# Side-chain mutations in a minibinder against a BglG family antiterminator

The target was a bacterial BglG family transcriptional antiterminator, possibly a single domain of it, and the binder was a helical protein of 66 residues.

Target sequence: MVKNKTGVSLPEDEAGFIALHIVNAELNEEMPNIINITKVMQEILSIVKYHFKIEFSEESLHYYRFVTHLKFFAQRLFNGTHMESQDDFLLDTVKEKYHRTYECTKKIQTYIEREYEHKLTSDELLYLTIHIERVVKQA

Starting design: MSKVEEAIDELSKNPSFRTEYIAVILYVYQDEKNDASEETLQRILSHLRNATKSEGEFEKYLKALQ

In silico complex, binder last:
């Protein structure tokens, strides 16, 4: 792998991992969290890519913003901080309107719950669904 | 780009729980604006008011929705 010629132990990936890793240089986190955050971001991108059968354009501002949202989501996941909404009203609205995107979010939920034993909150499901909807709308 | 999309993009540059929540509310409101009952729209705006730190901030986003 060309990326591994530096001797750094990186997850096996294509040129996309290097670009994502450069974005992650902005993280102010301990090293174990950085590794976990990167892994979660990569898996979520893969789930979205396969669910919608799309390729992400790394030159797109929409893609860059989506990656930034995933970074923040993953940081919260491993830092244990999150905000509960007052109710499920906004999520229920989104489920109905963006059914295909919400199905993608459920796949991500299954991954996160299985791998990290974290039950996603209503707000976390809402955030993922809306930001996925925005990026796929532009693909 | 609409004023709502510009506001959402600006909030997305430096996300926090609060800015992400506001961005989501703006997206939902804009999408429901022409189809939802006034009661539903007011309920969405209640979530926006609760997420903003001041009446000035709330009014800023309310203007973007119009």
């Amino acid at each position: 792998m060309v990326k591994n010629k530096t001797g750094v132990s990186l997850p096996e990936d294509e040129a996309g991992f290097i670009a994502l890793h450069i974005v992650n240089a902005e993280l102010n986190e301990e090293m174990p969290n950085i590794i976990n955050i990167t892994k979660v971001m990569q898996e979520i991108l893969s789930i979205v890519k396969y669910h919608f059968k799309i390729e992400f354009s790394e030159e797109s501002l929409h893609y860059y913003r989506f990656v930034t949202h995933l970074k923040f989501f993953a940081q919260r996941l491993f830092n244990g901080t999150h905000m509960e909404s007052q109710d499920d009203f906004l999520l229920d609205t989104v489920k109905e309107k963006y059914h295909r995107t919400y199905e993608c979010t459920k796949k991500i939920q299954t991954y996160i719950e299985r791998e990290y034993e974290h039950k996603l909150t209503s707000d976390e499901l809402l955030y993922l669904t809306i930001h996925i909807e925005r990026v796929v709308k532009q693909a | 780009m609409s004023k709502v999309e510009e506001a959402i993009d600006e909030l997305s540059k430096n996300p926090s729980f609060r800015t992400e929540y506001i961005a989501v509310i703006l997206y939902v409101y804009q999408d429901e604006k022409n189809d939802a009952s006034e009661e539903t729209l007011q309920r969405i705006l209640s979530h926006l008011r609760n997420a903003t730190k001041s009446e000035g901030e709330f009014e800023k986003y309310l203007k973007a929705l119009q």

All structures and binding changes came from a model's prediction of each variant's interface, and none was measured.

Binder helix 2 ran through the middle of the starting interface, setting Tyr21, Val24, Tyr27 and Val28 against a largely hydrophobic target surface that included Leu90, Val94, Leu126 and Ile130. Helix 1 met the target's Arg65, His69 and Arg134, while helix 3 covered its Asp87, Phe89 and Leu90.

## 1. Glutamine in place of Glu20

This mutant outperformed the starting design in silico and was carried forward. Glu20 had hydrogen-bonded to target His69 and His131. Gln20 kept only the His69 bond and still lay against target Phe72 and Tyr127. A neutral amide may be easier than a carboxylate to bury beside these rings.

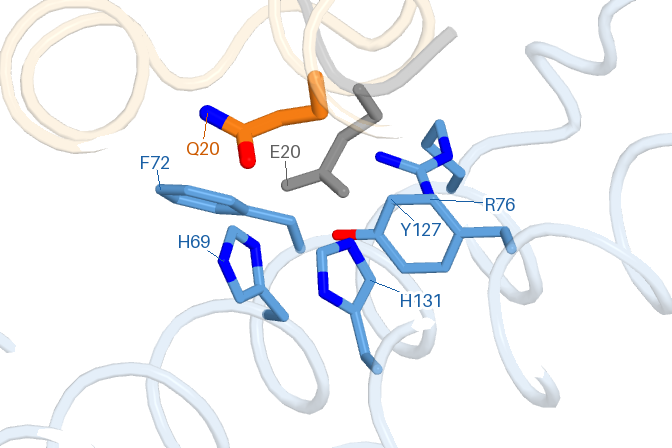
Glutamine (orange) in place of Glu20 (gray), with target His69, Phe72, Tyr127 and His131 in blue. The close-ups each come from a single predicted structure, whose polar contacts are dashed; a bond that most other predictions lack is treated as absent in the text.

## 2. Serine in place of Thr40

The mutation was expected to reduce affinity and was dropped. Both side chains, on helix 3, only grazed target Phe89, so the contacts did not explain the loss.

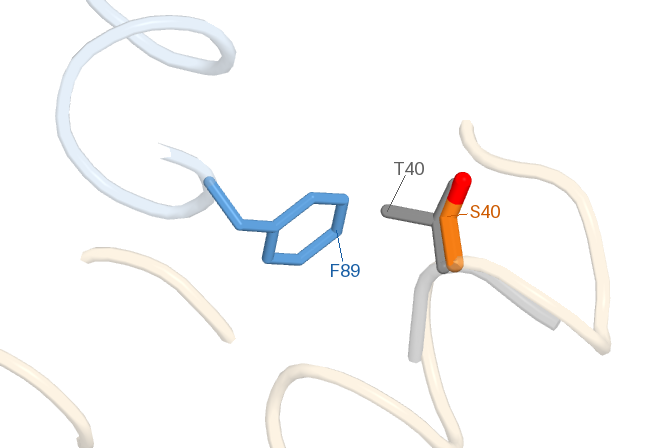
Serine in place of Thr40, with target Phe89.

## 3. Threonine in place of Asp9

Predicted binding was essentially unchanged, and Asp9 stayed. Threonine gave up this helix 1 position's salt bridge to target Arg65, while binder Asp35 gained one to target Lys97, possibly offsetting the loss.

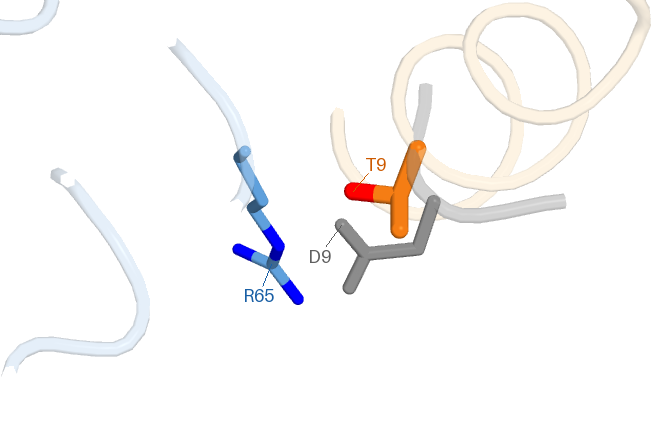
Threonine in place of Asp9, with target Arg65.

## 4. Tyrosine in place of Asp31, isoleucine in place of His47

This mutant was expected to be a far weaker binder than the best design so far. On helix 2, Tyr31 reached target Glu133 and Lys137 but forfeited aspartate's salt bridge to Lys97 and hydrogen bond to Tyr98. On helix 3, Ile47 retained target Leu90 but lost histidine's hydrogen bond to Asp87 and contact with Phe89. Either mutation could have been responsible, and neither was kept.

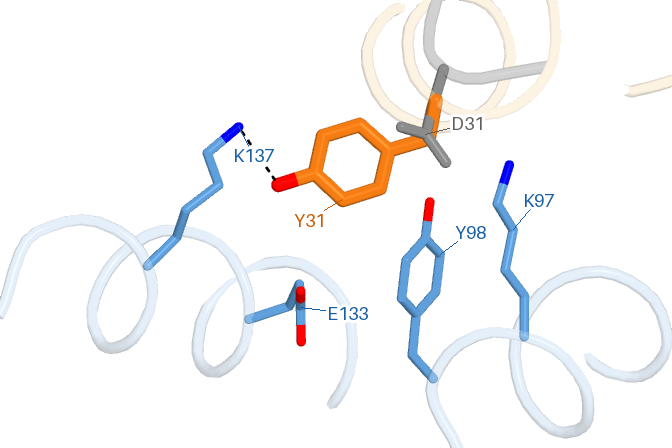
Tyrosine in place of Asp31, with target Lys97, Tyr98, Glu133 and Lys137.

## 5. Arginine in place of Ile44

Arginine underperformed in silico and was set aside. Ile44, on helix 3, had rested on target Leu90, whereas Arg44 merely brushed target Thr93. A long, charged side chain was probably a poor match for this nonpolar patch.

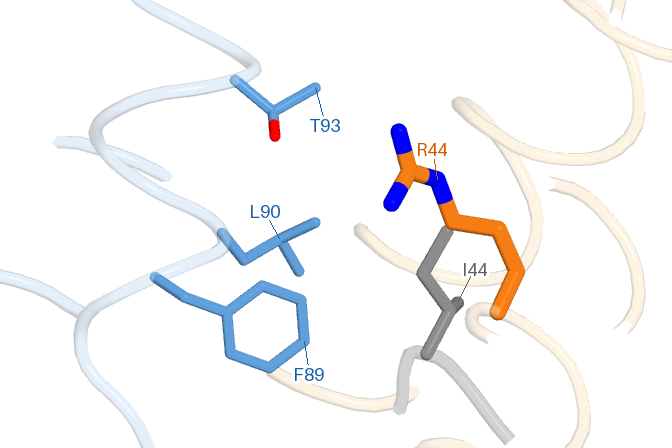
Arginine in place of Ile44, with target Phe89, Leu90 and Thr93.

## 6. Lysine in place of Arg43

The mutant was computed to be about level with the best design so far, so Arg43 remained. Lysine preserved the helix 3 contact with target Phe89 but not the salt bridge to Asp87, suggesting that this bridge was dispensable.

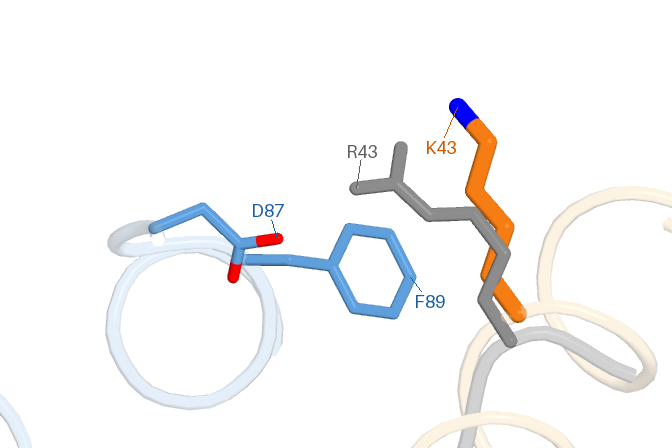
Lysine in place of Arg43, with target Asp87 and Phe89.

## 7. Glutamine in place of Glu32, arginine in place of Thr40

Together these were expected neither to help nor to hurt, and they were not kept. Gln32, on helix 2, stayed against target Thr93 without glutamate's salt bridge to Lys97. Arg40 met target Phe89 more fully than threonine had. The effects may have cancelled, or both may have been small.

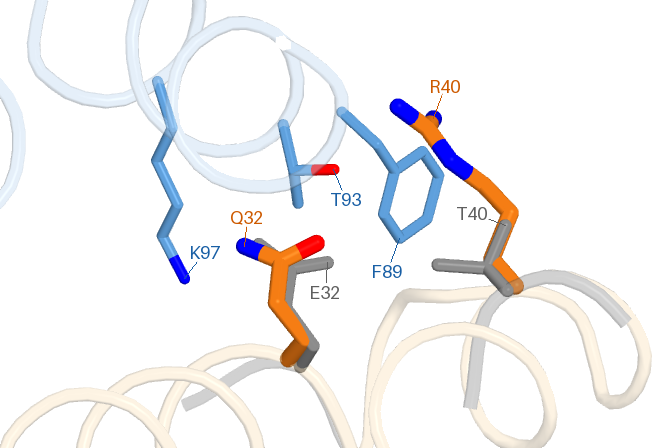
Glutamine in place of Glu32 and arginine in place of Thr40, with target Phe89, Thr93 and Lys97.

## 8. Serine in place of His47, glutamate in place of Asn50

This helix 3 pair was expected to hurt and was discarded. Ser47 scarcely reached target Leu90 and lost histidine's contacts with Asp87 and Phe89. Asn50 had hydrogen-bonded to target Gln86, but Glu50 found no lasting partner. Both mutants lacking His47 had now fared worse, hinting at its value, though neither changed it alone.

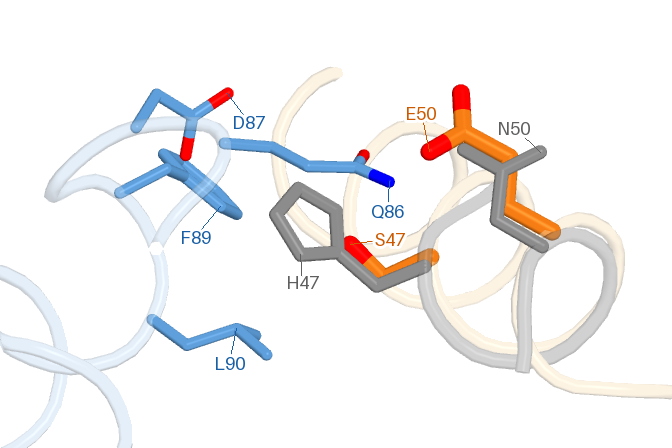
Serine in place of His47 and glutamate in place of Asn50, with target Gln86, Asp87, Phe89 and Leu90.

## 9. Serine in place of Tyr27

A weaker binder was predicted, and Tyr27 was retained. From helix 2, the tyrosine had lain against target Tyr98, Ile130 and Arg134 and hydrogen-bonded to Lys137. Serine offered only a hydrogen bond to target Arg134, probably too little to replace the ring's broad surface.

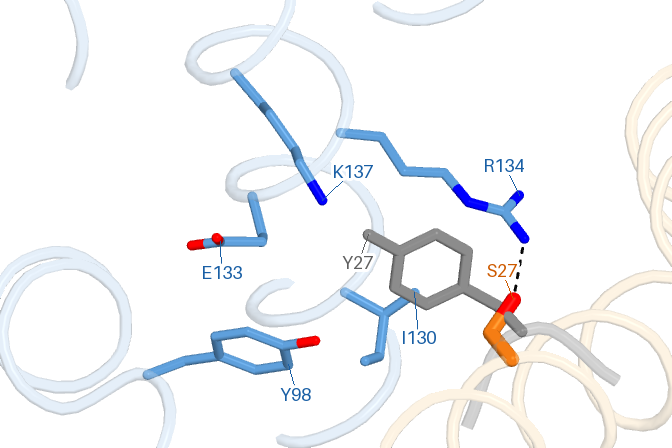
Serine in place of Tyr27, with target Tyr98, Ile130, Arg134 and Lys137.

## 10. Proline in place of Phe17

Proline was expected to enhance affinity and joined Gln20 in the best design so far. Phe17 had leaned on target Arg76 and Met83, while Pro17 only skimmed target Met83 and Tyr127. Elsewhere, binder Glu5 and Ile8 engaged target Arg65 and binder Tyr21 met target Tyr127, although Gln20 lost its hold on target His69, Phe72 and Tyr127. Proline is often tolerated near the start of a helix, and here it may have helped by reseating helix 2.

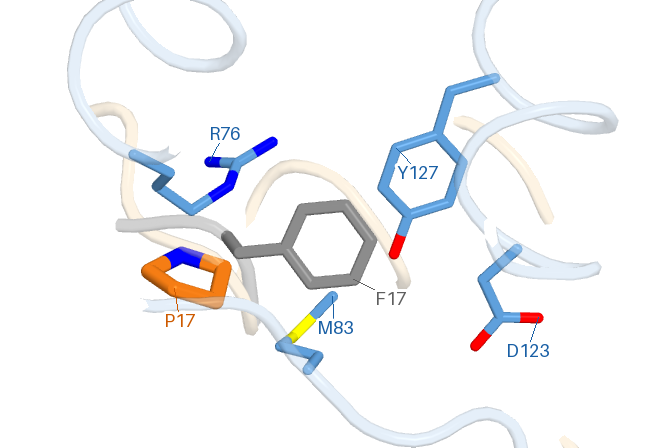
Proline in place of Phe17, with target Arg76, Met83, Asp123 and Tyr127.

## 11. Valine in place of Ile8

This mutation made no clear difference in silico and was not adopted. Both helix 1 side chains sat against target Arg65, so isoleucine's extra carbon appeared to add little.

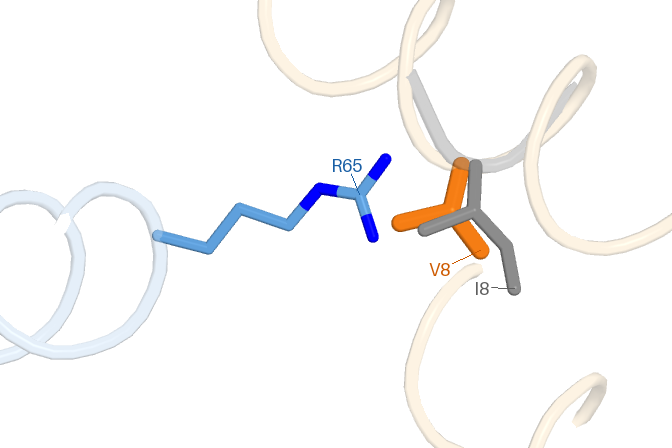
Valine in place of Ile8, with target Arg65.

## 12. Lysine in place of Tyr27

The mutant underperformed the best design so far in silico and was dropped. Lysine still touched target Ile130 and Arg134, but lacked the tyrosine's hydrogen bond to target Arg65 and backbone hydrogen bond with Arg134. Taken with the serine result, this suggested that neither a small nor a flexible side chain could replace the ring.

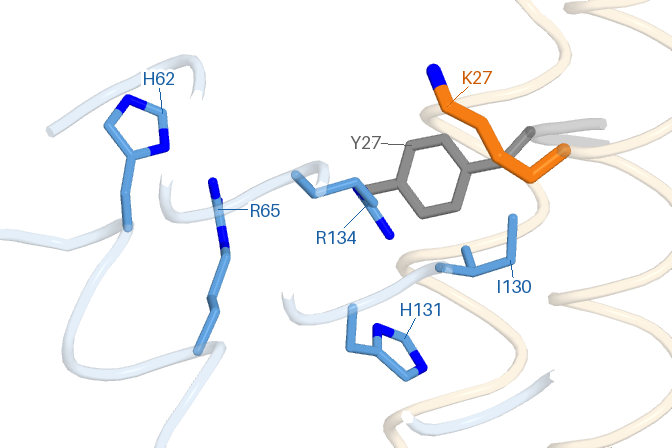
Lysine in place of Tyr27, with target Arg65, Ile130 and Arg134.

## 13. Tyrosine in place of Gln20, glutamine in place of Asn50

These mutations were expected to reduce affinity sharply and were rejected. Tyr20 traded glutamine's hydrogen bond to target Arg76 for packing against Phe72, Arg76 and Tyr127. Gln50 lost asparagine's faint contact with target Gln86. Binder Glu5 and Ile8 also left target Arg65, so the bulky ring may have shifted the binder, although its effect was not isolated.

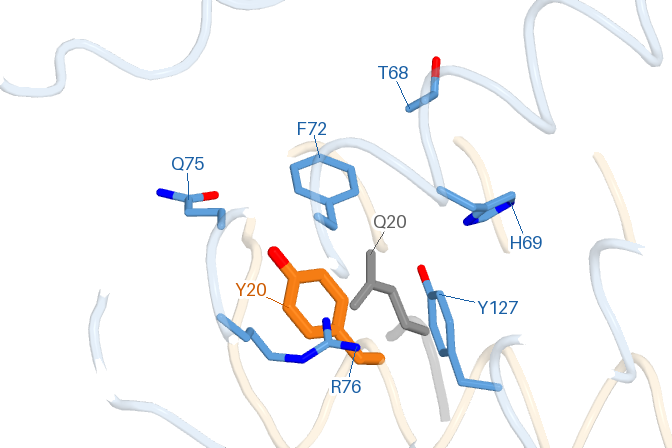
Tyrosine in place of Gln20, with target His69, Phe72, Arg76 and Tyr127.

## 14. Valine in place of Ile8, leucine in place of Asn50

This mutant was expected to be a stronger binder, and both mutations were carried forward. Val8 left target Arg65 and only grazed His69, while Leu50, like asparagine, hardly met target Gln86. Binder Ser12 and Gln20 gained contact with target Phe72, and Pro17 with target Arg76. Because valine alone had been neutral, the gain probably came from leucine or from the combination. Leucine favors helices more than asparagine does, but its own contacts offered no explanation.

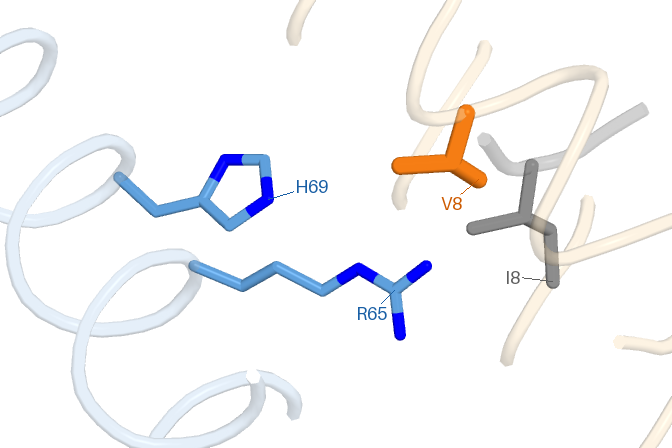
Valine in place of Ile8, with target Arg65 and His69.

## 15. Arginine in place of Tyr21

The mutation was expected to hurt, so Tyr21 stayed on helix 2. Its ring had covered target Met83, Leu90 and Asp123. Arginine instead formed a salt bridge to target Asp123 and hydrogen bonds to Tyr127 and the Glu84 backbone, while the newly gained contacts with target Phe72 and Arg76 disappeared. The added polar bonds apparently did not repay the lost packing.

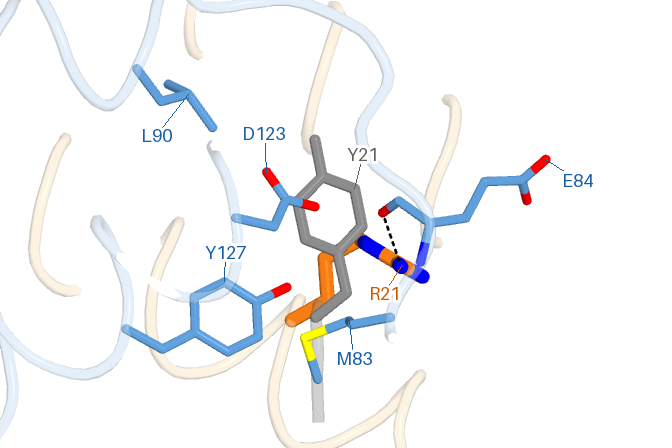
Arginine in place of Tyr21, with target Met83, Glu84, Leu90, Asp123 and Tyr127.

## 16. Tryptophan in place of Glu5

In silico, this mutant underperformed by a wide margin and was not kept. Glu5, on helix 1, had formed a salt bridge with target Arg65. Tryptophan lay against target Arg134 instead, and binder Gln30 lost its hydrogen bond to that arginine. Both the missing charge and the added bulk may have contributed.

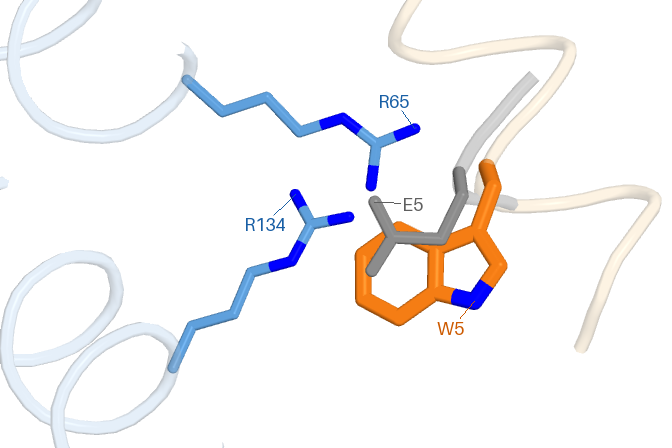
Tryptophan in place of Glu5, with target Arg65 and Arg134.

## What this target wants from a binder

The best design overall was mutant 14, carrying Val8, Pro17, Gln20 and Leu50. It far outperformed the start in silico, and its interface was predicted with confidence.

Final design: MSKVEEAVDELSKNPSPRTQYIAVILYVYQDEKNDASEETLQRILSHLRLATKSEGEFEKYLKALQ

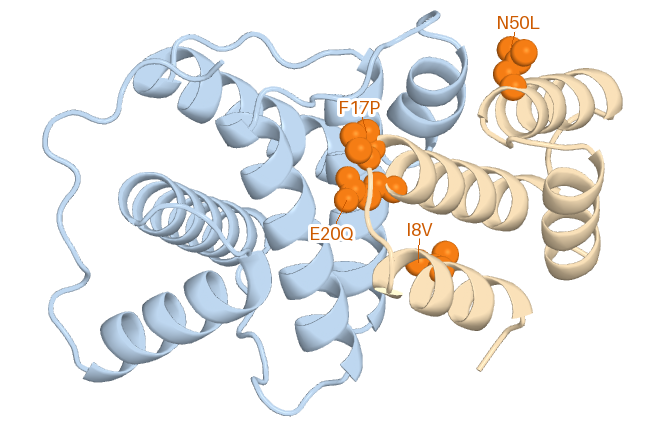
The final complex, with the target pale blue, the binder pale orange and side chains that differ from the start as orange spheres.

The predictions favored a well-packed helix 2, with tyrosine at 21 over target Met83 and Leu90, and tyrosine at 27 over target Ile130 and Arg134. Binder Val24 and Val28, never varied, completed this face. Proline was preferred at binder position 17, and neutral glutamine at 20, beside target Phe72 and Arg76.

On the flanks, they favored acidic Glu5 facing target Arg65, hydrophobic Ile44 on target Leu90, and Leu50 together with Val8. Binder Asp31 and His47, hydrogen-bonded to target Tyr98 and Asp87 respectively, also looked worth keeping, though that evidence came from paired mutations. Salt bridges from binder positions 9, 32 and 43 seemed more negotiable.

The predictions disfavored arginine at binder positions 21 and 44, serine or lysine at 27, serine at 40 and tryptophan at 5, as well as Tyr20 combined with Gln50.